# Designing a minibinder for a LysM protein

The target is a LysM peptidoglycan-binding domain-containing protein from Actinomycetes.

Target sequence: MVTVPVIYGPLIVPGYIGYREHAVVRGETLSAIALAHYGDSRLYRRVLRANPQLADPDVIVPGQVLRIPIGA

Starting binder: SNLNLSDAILNRADSLDGAEWLLAQVQRKLGLSDAEVERYRRMFYEIQKRNGGRAMRLFVERLAKELPKHAAWIRKTAKKVMPQ

Modelled complex:
């Protein structure tokens, strides 16, 4: 199991109330996933930042489990 | 000021996630130890403590100076997670 990053630092400020898990479906993009979870496809960078195993927003694999920040 | 406190909190969380994401890419490419990554993570925290919203941009430049042979790659990679 890949260790998923958590918020850490000397100034621990809650930014997200948690994370939802999303299994990538064939043909999905990070933009589509962001649209589904946030209503705004432009927020795909928030998903990318939460998933350090992803080096490229355009390369995701079906069955991959992504952490989707939820909150605010 | 404390206007838009909710936005300020989200910006810090996004900035921290961005720094961690970038450090994971740098660790993978350069084969950094966990201890080296922790040192850079602490550098980010000190920058964020003193600079707030510009922390990620300053961190990227500081990291590029620490790793000059990879500076161009670091800047390009960081742009993937930074707003345009």
């Amino acid at each position: 199991m890949v260790t998923v990053p958590v918020i850490y630092g000397p100034l621990i400020v809650p930014g997200y109330i948690g994370y939802r898990e999303h299994a990538v479906v064939r043909g999905e993009t990070l933009s589509a996933i962001a649209l589904a979870h946030y209503g705004d496809s432009r927020l795909y960078r928030r998903v990318l930042r939460a998933n350090p195993q992803l080096a490229d927003p355009d390369v995701i694999v079906p069955g991959q489990v992504l952490r989707i920040p939820i909150g605010a | 000021s404390n206007l838009n406190l909710s936005d300020a909190i989200l910006n810090r969380a996004d900035s921290l996630d961005g720094a961690e994401w970038l450090l994971a890419q740098v660790q993978r490419k350069l084969g950094l130890s966990d201890a080296e990554v922790e040192r850079y993570r602490r550098m980010f925290y000190e920058i964020q403590k003193r600079n707030g919203g510009r922390a990620m941009r300053l961190f990227v430049e500081r990291l590029a100076k620490e790793l000059p042979k990879h500076a161009a790659w670091i800047r390009k990679t960081a742009k993937k997670v930074m707003p345009q």

All structures and binding effects here are predictions from modelled interfaces, not measurements.

## Variant 1

The binder mutations are A13->G, in helix 1, and K49->Y, in helix 2. A13 rests against target G15 and Y16, while K49 has no regular partner. The binder ends up with weaker predicted binding, so the starting design remains the current lead.

The pose shifts, G13 only grazes target Y16, and Y49 reaches target Y8. Glycine removes a packing methyl group and destabilizes helices, which may explain the loss.

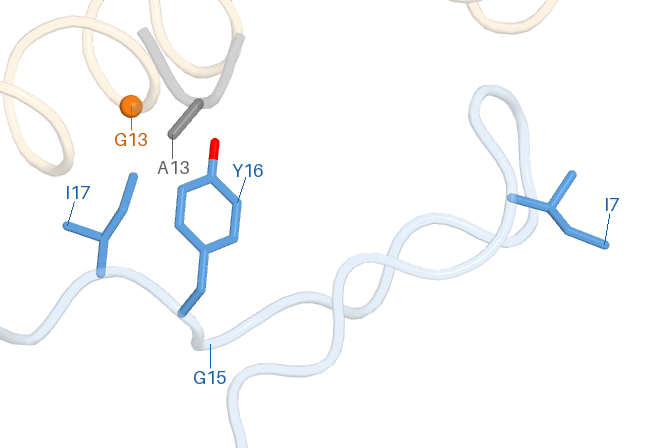
A13->G near target G15 and Y16, with the old side chain gray, the new one orange and target residues blue. Each close-up shows one of several predicted models, with close polar atoms joined by dashes; the discussion ignores those that don't recur across predictions.

## Variant 2

This variant combines D17->M, G18->D, Y45->R and K80->I. Binder D17 lies against target R49, which G18 brushes; Y45 is outside the interface. K80, in helix 4, hydrogen-bonds to target R45 and the A55 backbone. Through these mutations, predicted affinity falls.

M17 spreads over target V13, Y16, R49 and A50, and D18 forms a salt bridge with R49. However, I80 trades its hydrogen bonds for contact with target P57, and the shifted binder loses A13's packing on target G15. These losses may outweigh the gains.

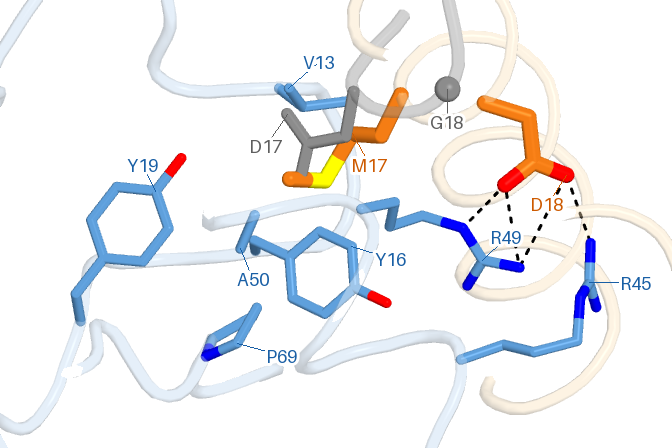
D17->M and G18->D near target V13, Y16, R49 and A50.

## Variant 3

Next come L10->W, W21->M, A24->F and K80->L. Binder L10 packs against target Y16 and A72, A24 skims P52, and K80 bonds to R45 and A55. W21 nestles among target L48, R49, P52 and A55, hydrogen-bonding to the L54 backbone. Predicted affinity turns out far lower.

No reliable pose emerges. Methionine lacks tryptophan's broad ring and NH donor, making it a plausible cause, though the other mutations may contribute.

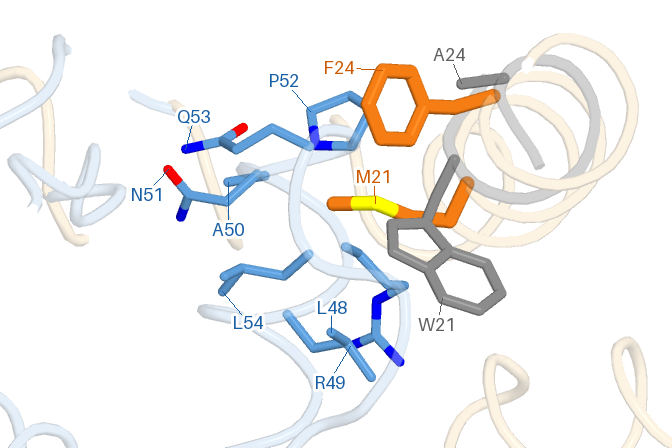
W21->M and A24->F, overlaid on the lead's pose, near target L48, R49 and P52.

## Variant 4

D17->A and G18->A alter the neighboring helix 1 residues that face target R49, the glycine only faintly. If both are made, the binder is predicted to bind far better. This becomes the current lead.

Both alanines pack against target R49, and A17 also meets V13. Binder L16 gains contact with target V13 and W21 adds a hydrogen bond to the L48 backbone, although D14 stops packing on R49. Alanine favors helices, and its methyl group probably lets this one sit snugly against the arginine's hydrocarbon stem. The credit belongs to the pair.

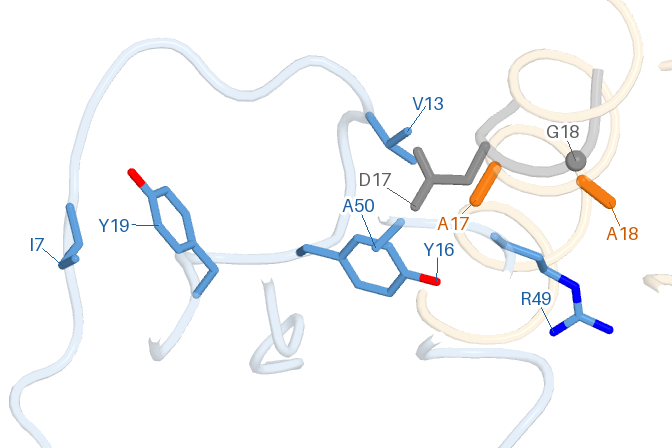
D17->A and G18->A near target V13 and R49.

## Variant 5

The mutations are S6->N, L16->M, K49->A and K79->E. Binder L16 lies against target V13 and P14, and K79 grazes R45; S6 and K49 make no lasting contact. The binder ends up binding better in the model, and all four mutations pass into the current lead.

N6 now reaches target A72, while M16 keeps leucine's nonpolar partners. A49 stays outside the interface, and E79 remains marginal. The added contact may help, as may less positive charge facing an arginine-rich site, but neither is tested alone.

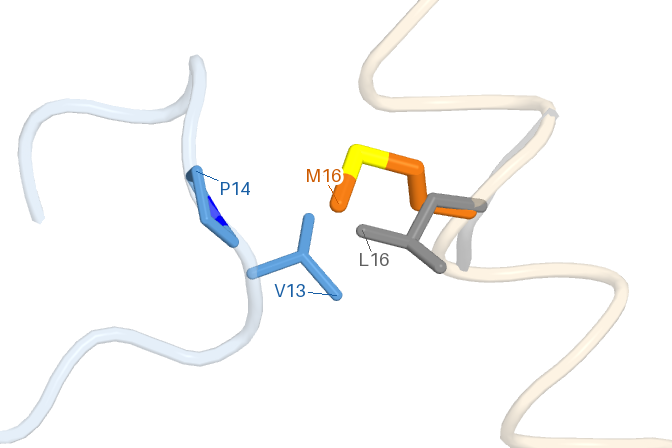
L16->M beside target V13 and P14.

## Variant 6

Here the binder takes M16->E, A17->M, M56->L and E79->R. M16 covers target V13 and P14, A17 meets V13 and R49, and E79 brushes R45. M56, in helix 3, has no target partner. With these changes, predicted affinity drops sharply.

E16 hardly reaches its partners, while M17 extends as far as target P69. The pose moves, separating binder I9 from target G15 and binder L10 from target Y16. Charge probably suits the nonpolar patch poorly, and methionine at 17, present in a second weaker variant, may be too long.

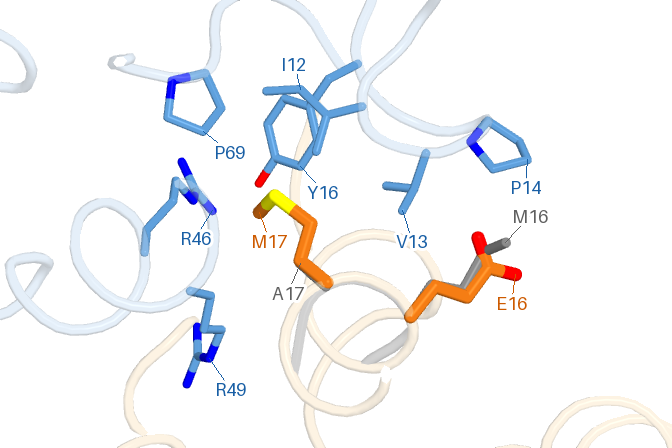
A17->M and M16->E near target V13, P14, Y16 and R49.

## Variant 7

N6->Q, L10->F, A24->L and R28->N all fall in helix 1. N6 contacts target A72, L10 lies against Y16 and G71, A24 skims P52, and R28 hydrogen-bonds to the P52 backbone. Computed affinity following these mutations is much lower.

In a shifted pose, F10 meets target R49 instead, and Q6 only grazes R46 and A72. L24 packs on target P52, but N28 loses its bond. Likely, the ring fits leucine's site poorly and asparagine is too short.

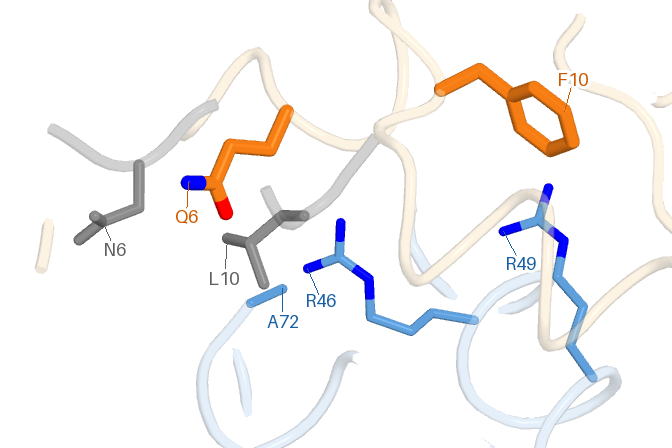
L10->F and N6->Q near target R46, R49 and A72, with the old binder overlaid on the new pose.

## Variant 8

Q25->A and M82->D change two hydrogen-bonding positions. Binder Q25 bonds to the target's P52 backbone, while M82, in the terminal loop, uses its own backbone to engage R49. If these mutations are made, the binder is expected to bind much worse.

Both bonds vanish, as does binder W21's bond to target L48. D82 merely brushes target R45, forming no salt bridge. A side chain can apparently influence a backbone bond, perhaps by positioning the loop.

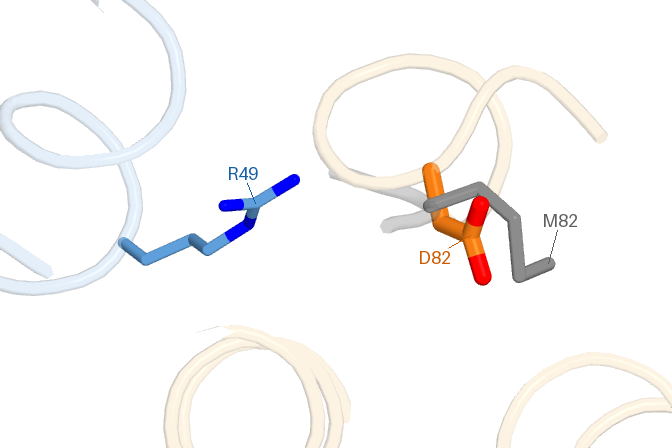
M82->D beside target R49.

## Variant 9

The pair is Q25->L and E79->Q. Binder Q25 bonds to the target's P52 backbone, and E79 lies at the fringe of R45. The binder ends up binding worse, by prediction.

L25 packs against target P52 and A55, binder A24 closes on P52, and Q79 stays peripheral. Nonpolar contact seems not to replace glutamine's hydrogen bond, though losing the charge at 79 could also matter.

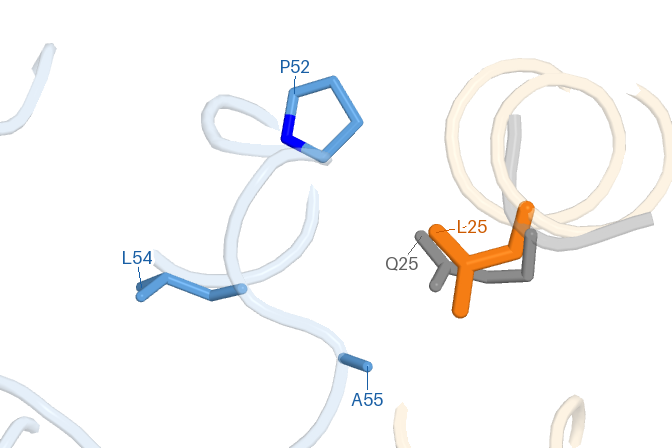
Q25->L near target P52, L54 and A55.

## Variant 10

D14->M accompanies M82->A. Binder D14 hydrogen-bonds to target Y16 and forms a salt bridge with R46, while the M82 backbone bonds to R49. Through this pair, predicted affinity falls steeply.

The model finds no dependable pose. Methionine cannot reproduce the carboxylate's polar interactions, a likely cost, but position 82 has also changed in another much weaker variant.

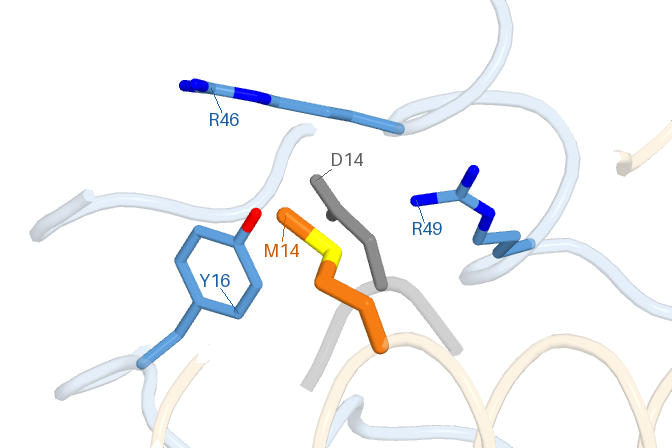
D14->M near target Y16, R46 and R49.

## Variant 11

M16->W and P83->W introduce large rings. Binder M16 sits on target V13 and P14, and P83, in the terminal loop, grazes R49. Affinity is predicted to be far lower.

W16 keeps the same partners and W83 packs against target R49. Yet binder A17 loses target V13, and M82 loses its bond to R49. The added bulk may disturb neighboring residues.

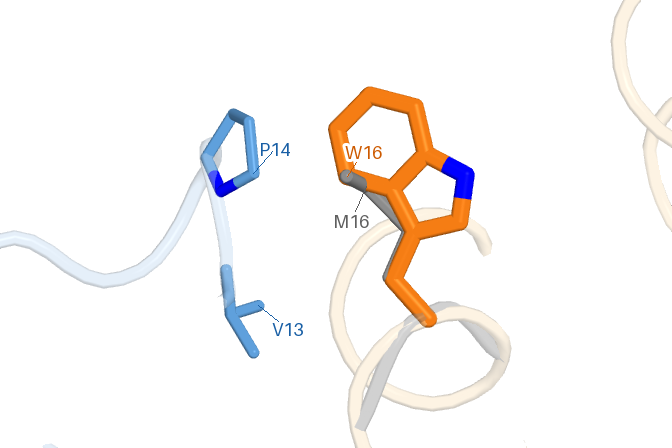
M16->W beside target V13 and P14.

## Variant 12

M16->E, facing target V13 and P14, is paired with V81->L. Binder V81, in helix 4, packs against target L48 and R49 and bonds to R49 through its backbone. If both are made, predicted binding is far worse.

L81 preserves valine's contacts, while E16 exchanges its packing for a hydrogen bond to the target's G15 backbone. Binder I9 loses target G15, and K80 and M82 lose their bonds to the target's arginines. Glutamate is again suspect, although the larger leucine could displace its neighbors.

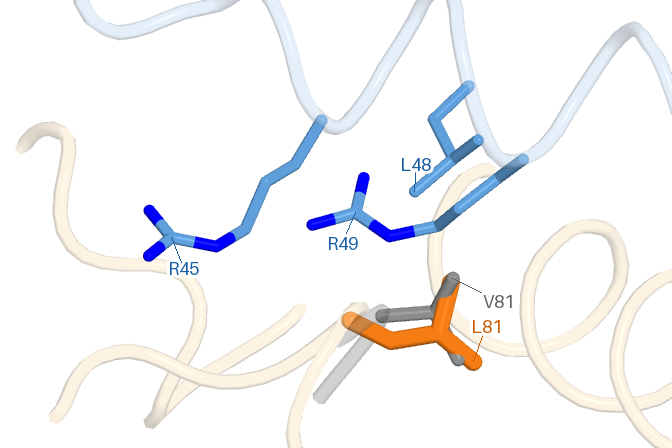
V81->L near target R45, L48 and R49.

## Variant 13

This variant carries L10->E, M16->R, A18->I and E79->G. Binder L10 meets target Y16 and G71, M16 covers V13 and P14, A18 rests on R49, and E79 skims R45. The binder ends up with far weaker computed binding.

The pose is too uncertain to interpret. Putting charges at two nonpolar packing positions is a reasonable, but untested, explanation.

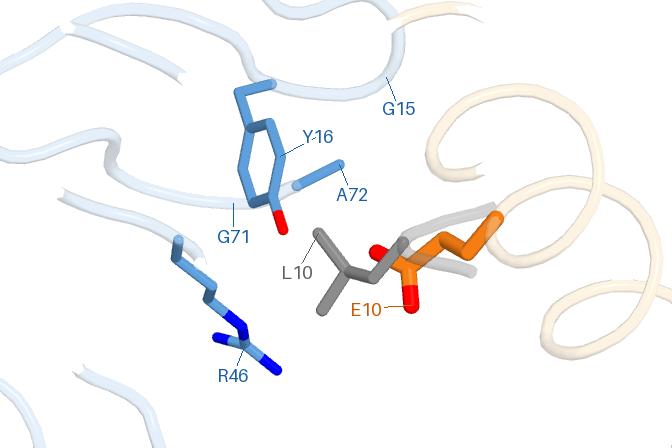
L10->E near target Y16, R46 and G71.

## Variant 14

The mutations are A13->S, A17->G, E20->L and K80->N. Binder A13 packs against target G15 and Y16, A17 against V13 and R49, and E20 brushes V13. K80 bonds to target R45 and A55. Through these changes, modelled affinity falls a long way.

S13 gains hydrogen bonds to the target backbone at P14 and G15, but G17 barely reaches its partners and L20 has none. N80 keeps the bond to target R45 and meets P57, losing A55. Replacing both alanines probably weakens the helix as well as its packing.

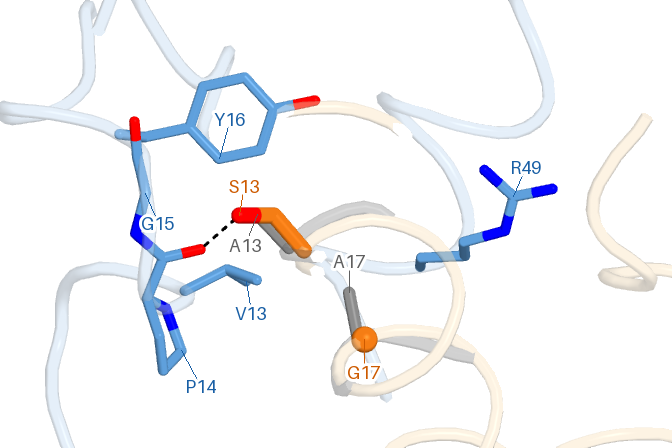
A13->S and A17->G near target V13, P14, G15, Y16 and R49.

## Variant 15

R28->F is combined with Q84->L. Binder R28 bonds to the target's P52 backbone, and the terminal Q84 grazes R45 and R49. Predicted affinity turns out much lower.

F28 makes no stable contact, and L84 only brushes target R42, L43 and R49. The lost hydrogen bond is the clearest candidate, echoing variant 7.

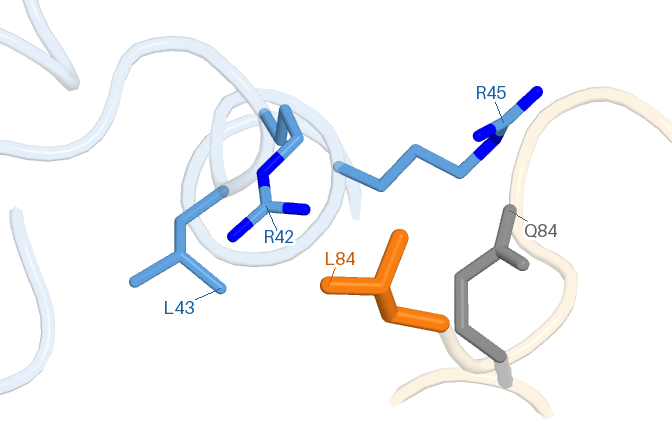
Q84->L near target R42, L43 and R45.

## Variant 16

Here the mutations are L10->Y, A13->R, E79->F and K80->E. Binder L10 and A13 flank target Y16, E79 skims R45, and K80 bonds to R45 and A55. If all are made, the binder is expected to bind far worse.

No trustworthy pose results. Larger side chains may crowd target Y16, and glutamate cannot donate lysine's hydrogen bond to the A55 backbone.

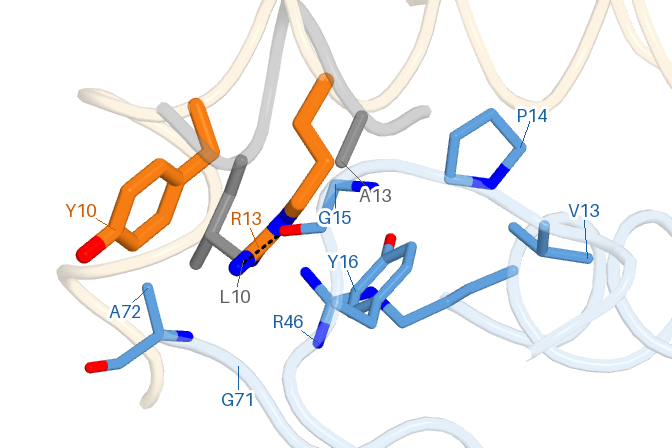
A13->R and L10->Y near target G15, Y16 and G71.

## Variant 17

W21->S and R28->S shorten two helix 1 side chains. W21 packs among target L48, R49, P52 and A55 and bonds to the L48 and L54 backbone, while R28 bonds to P52. The binder ends up with much weaker predicted binding.

The model cannot place it with confidence. Serine is presumably too small to fill the tryptophan's niche or match arginine's reach.

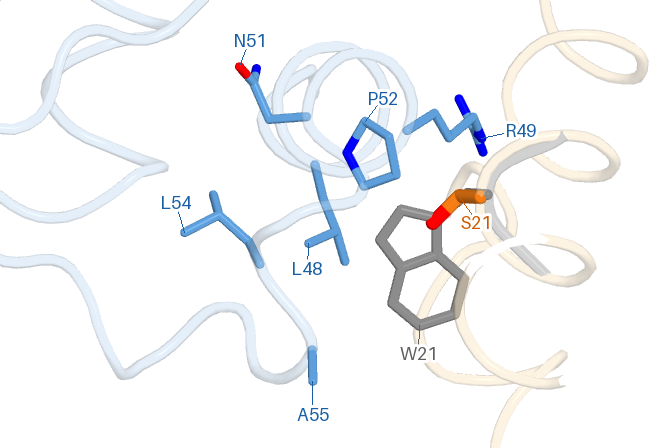
W21->S, overlaid on the lead's pose, near target L48, R49, P52 and L54.

## What the target asks of a binder

The best design is variant 5, carrying S6->N, L16->M, D17->A, G18->A, K49->A and K79->E. It has a confidently modelled interface and is predicted to bind far better than the starting design.

Final binder: SNLNLNDAILNRADSMAAAEWLLAQVQRKLGLSDAEVERYRRMFYEIQARNGGRAMRLFVERLAKELPKHAAWIRKTAEKVMPQ

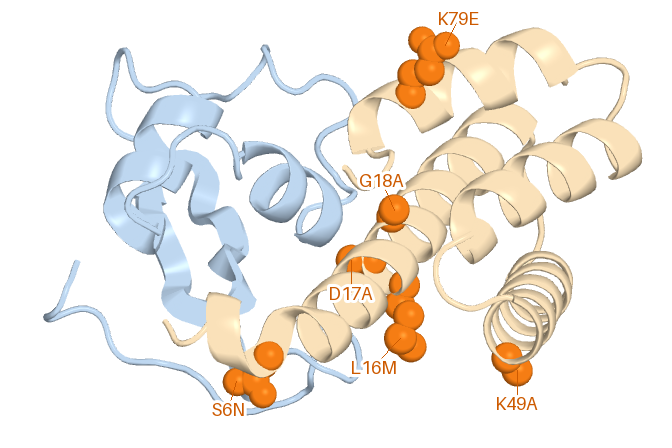
The whole final complex, with the target pale blue, the binder pale orange and side chains that differ from the start as orange spheres.

Since mutations come in groups, each position's preference is an inference. The predictions favor a close-fitting helix 1, with alanines at binder positions 13, 17 and 18 against target G15, Y16, V13 and R49. They favor medium nonpolar side chains nearby: leucine at 10 against target Y16, and methionine or leucine at 16 over target V13 and P14.

They also favor keeping the binder's anchors. W21 supplies a large ring and a hydrogen-bond donor, D14 an acid for target R46 and Y16, and Q25 and R28 long donors for the target's P52 backbone. Binder K80, V81 and M82 secure target R45, L48, R49 and A55, largely through backbone bonds.

The predictions argue against glycine or bulk at the alanine positions, charges or large rings at 10 and 16, and giving up established hydrogen bonds for extra nonpolar contact.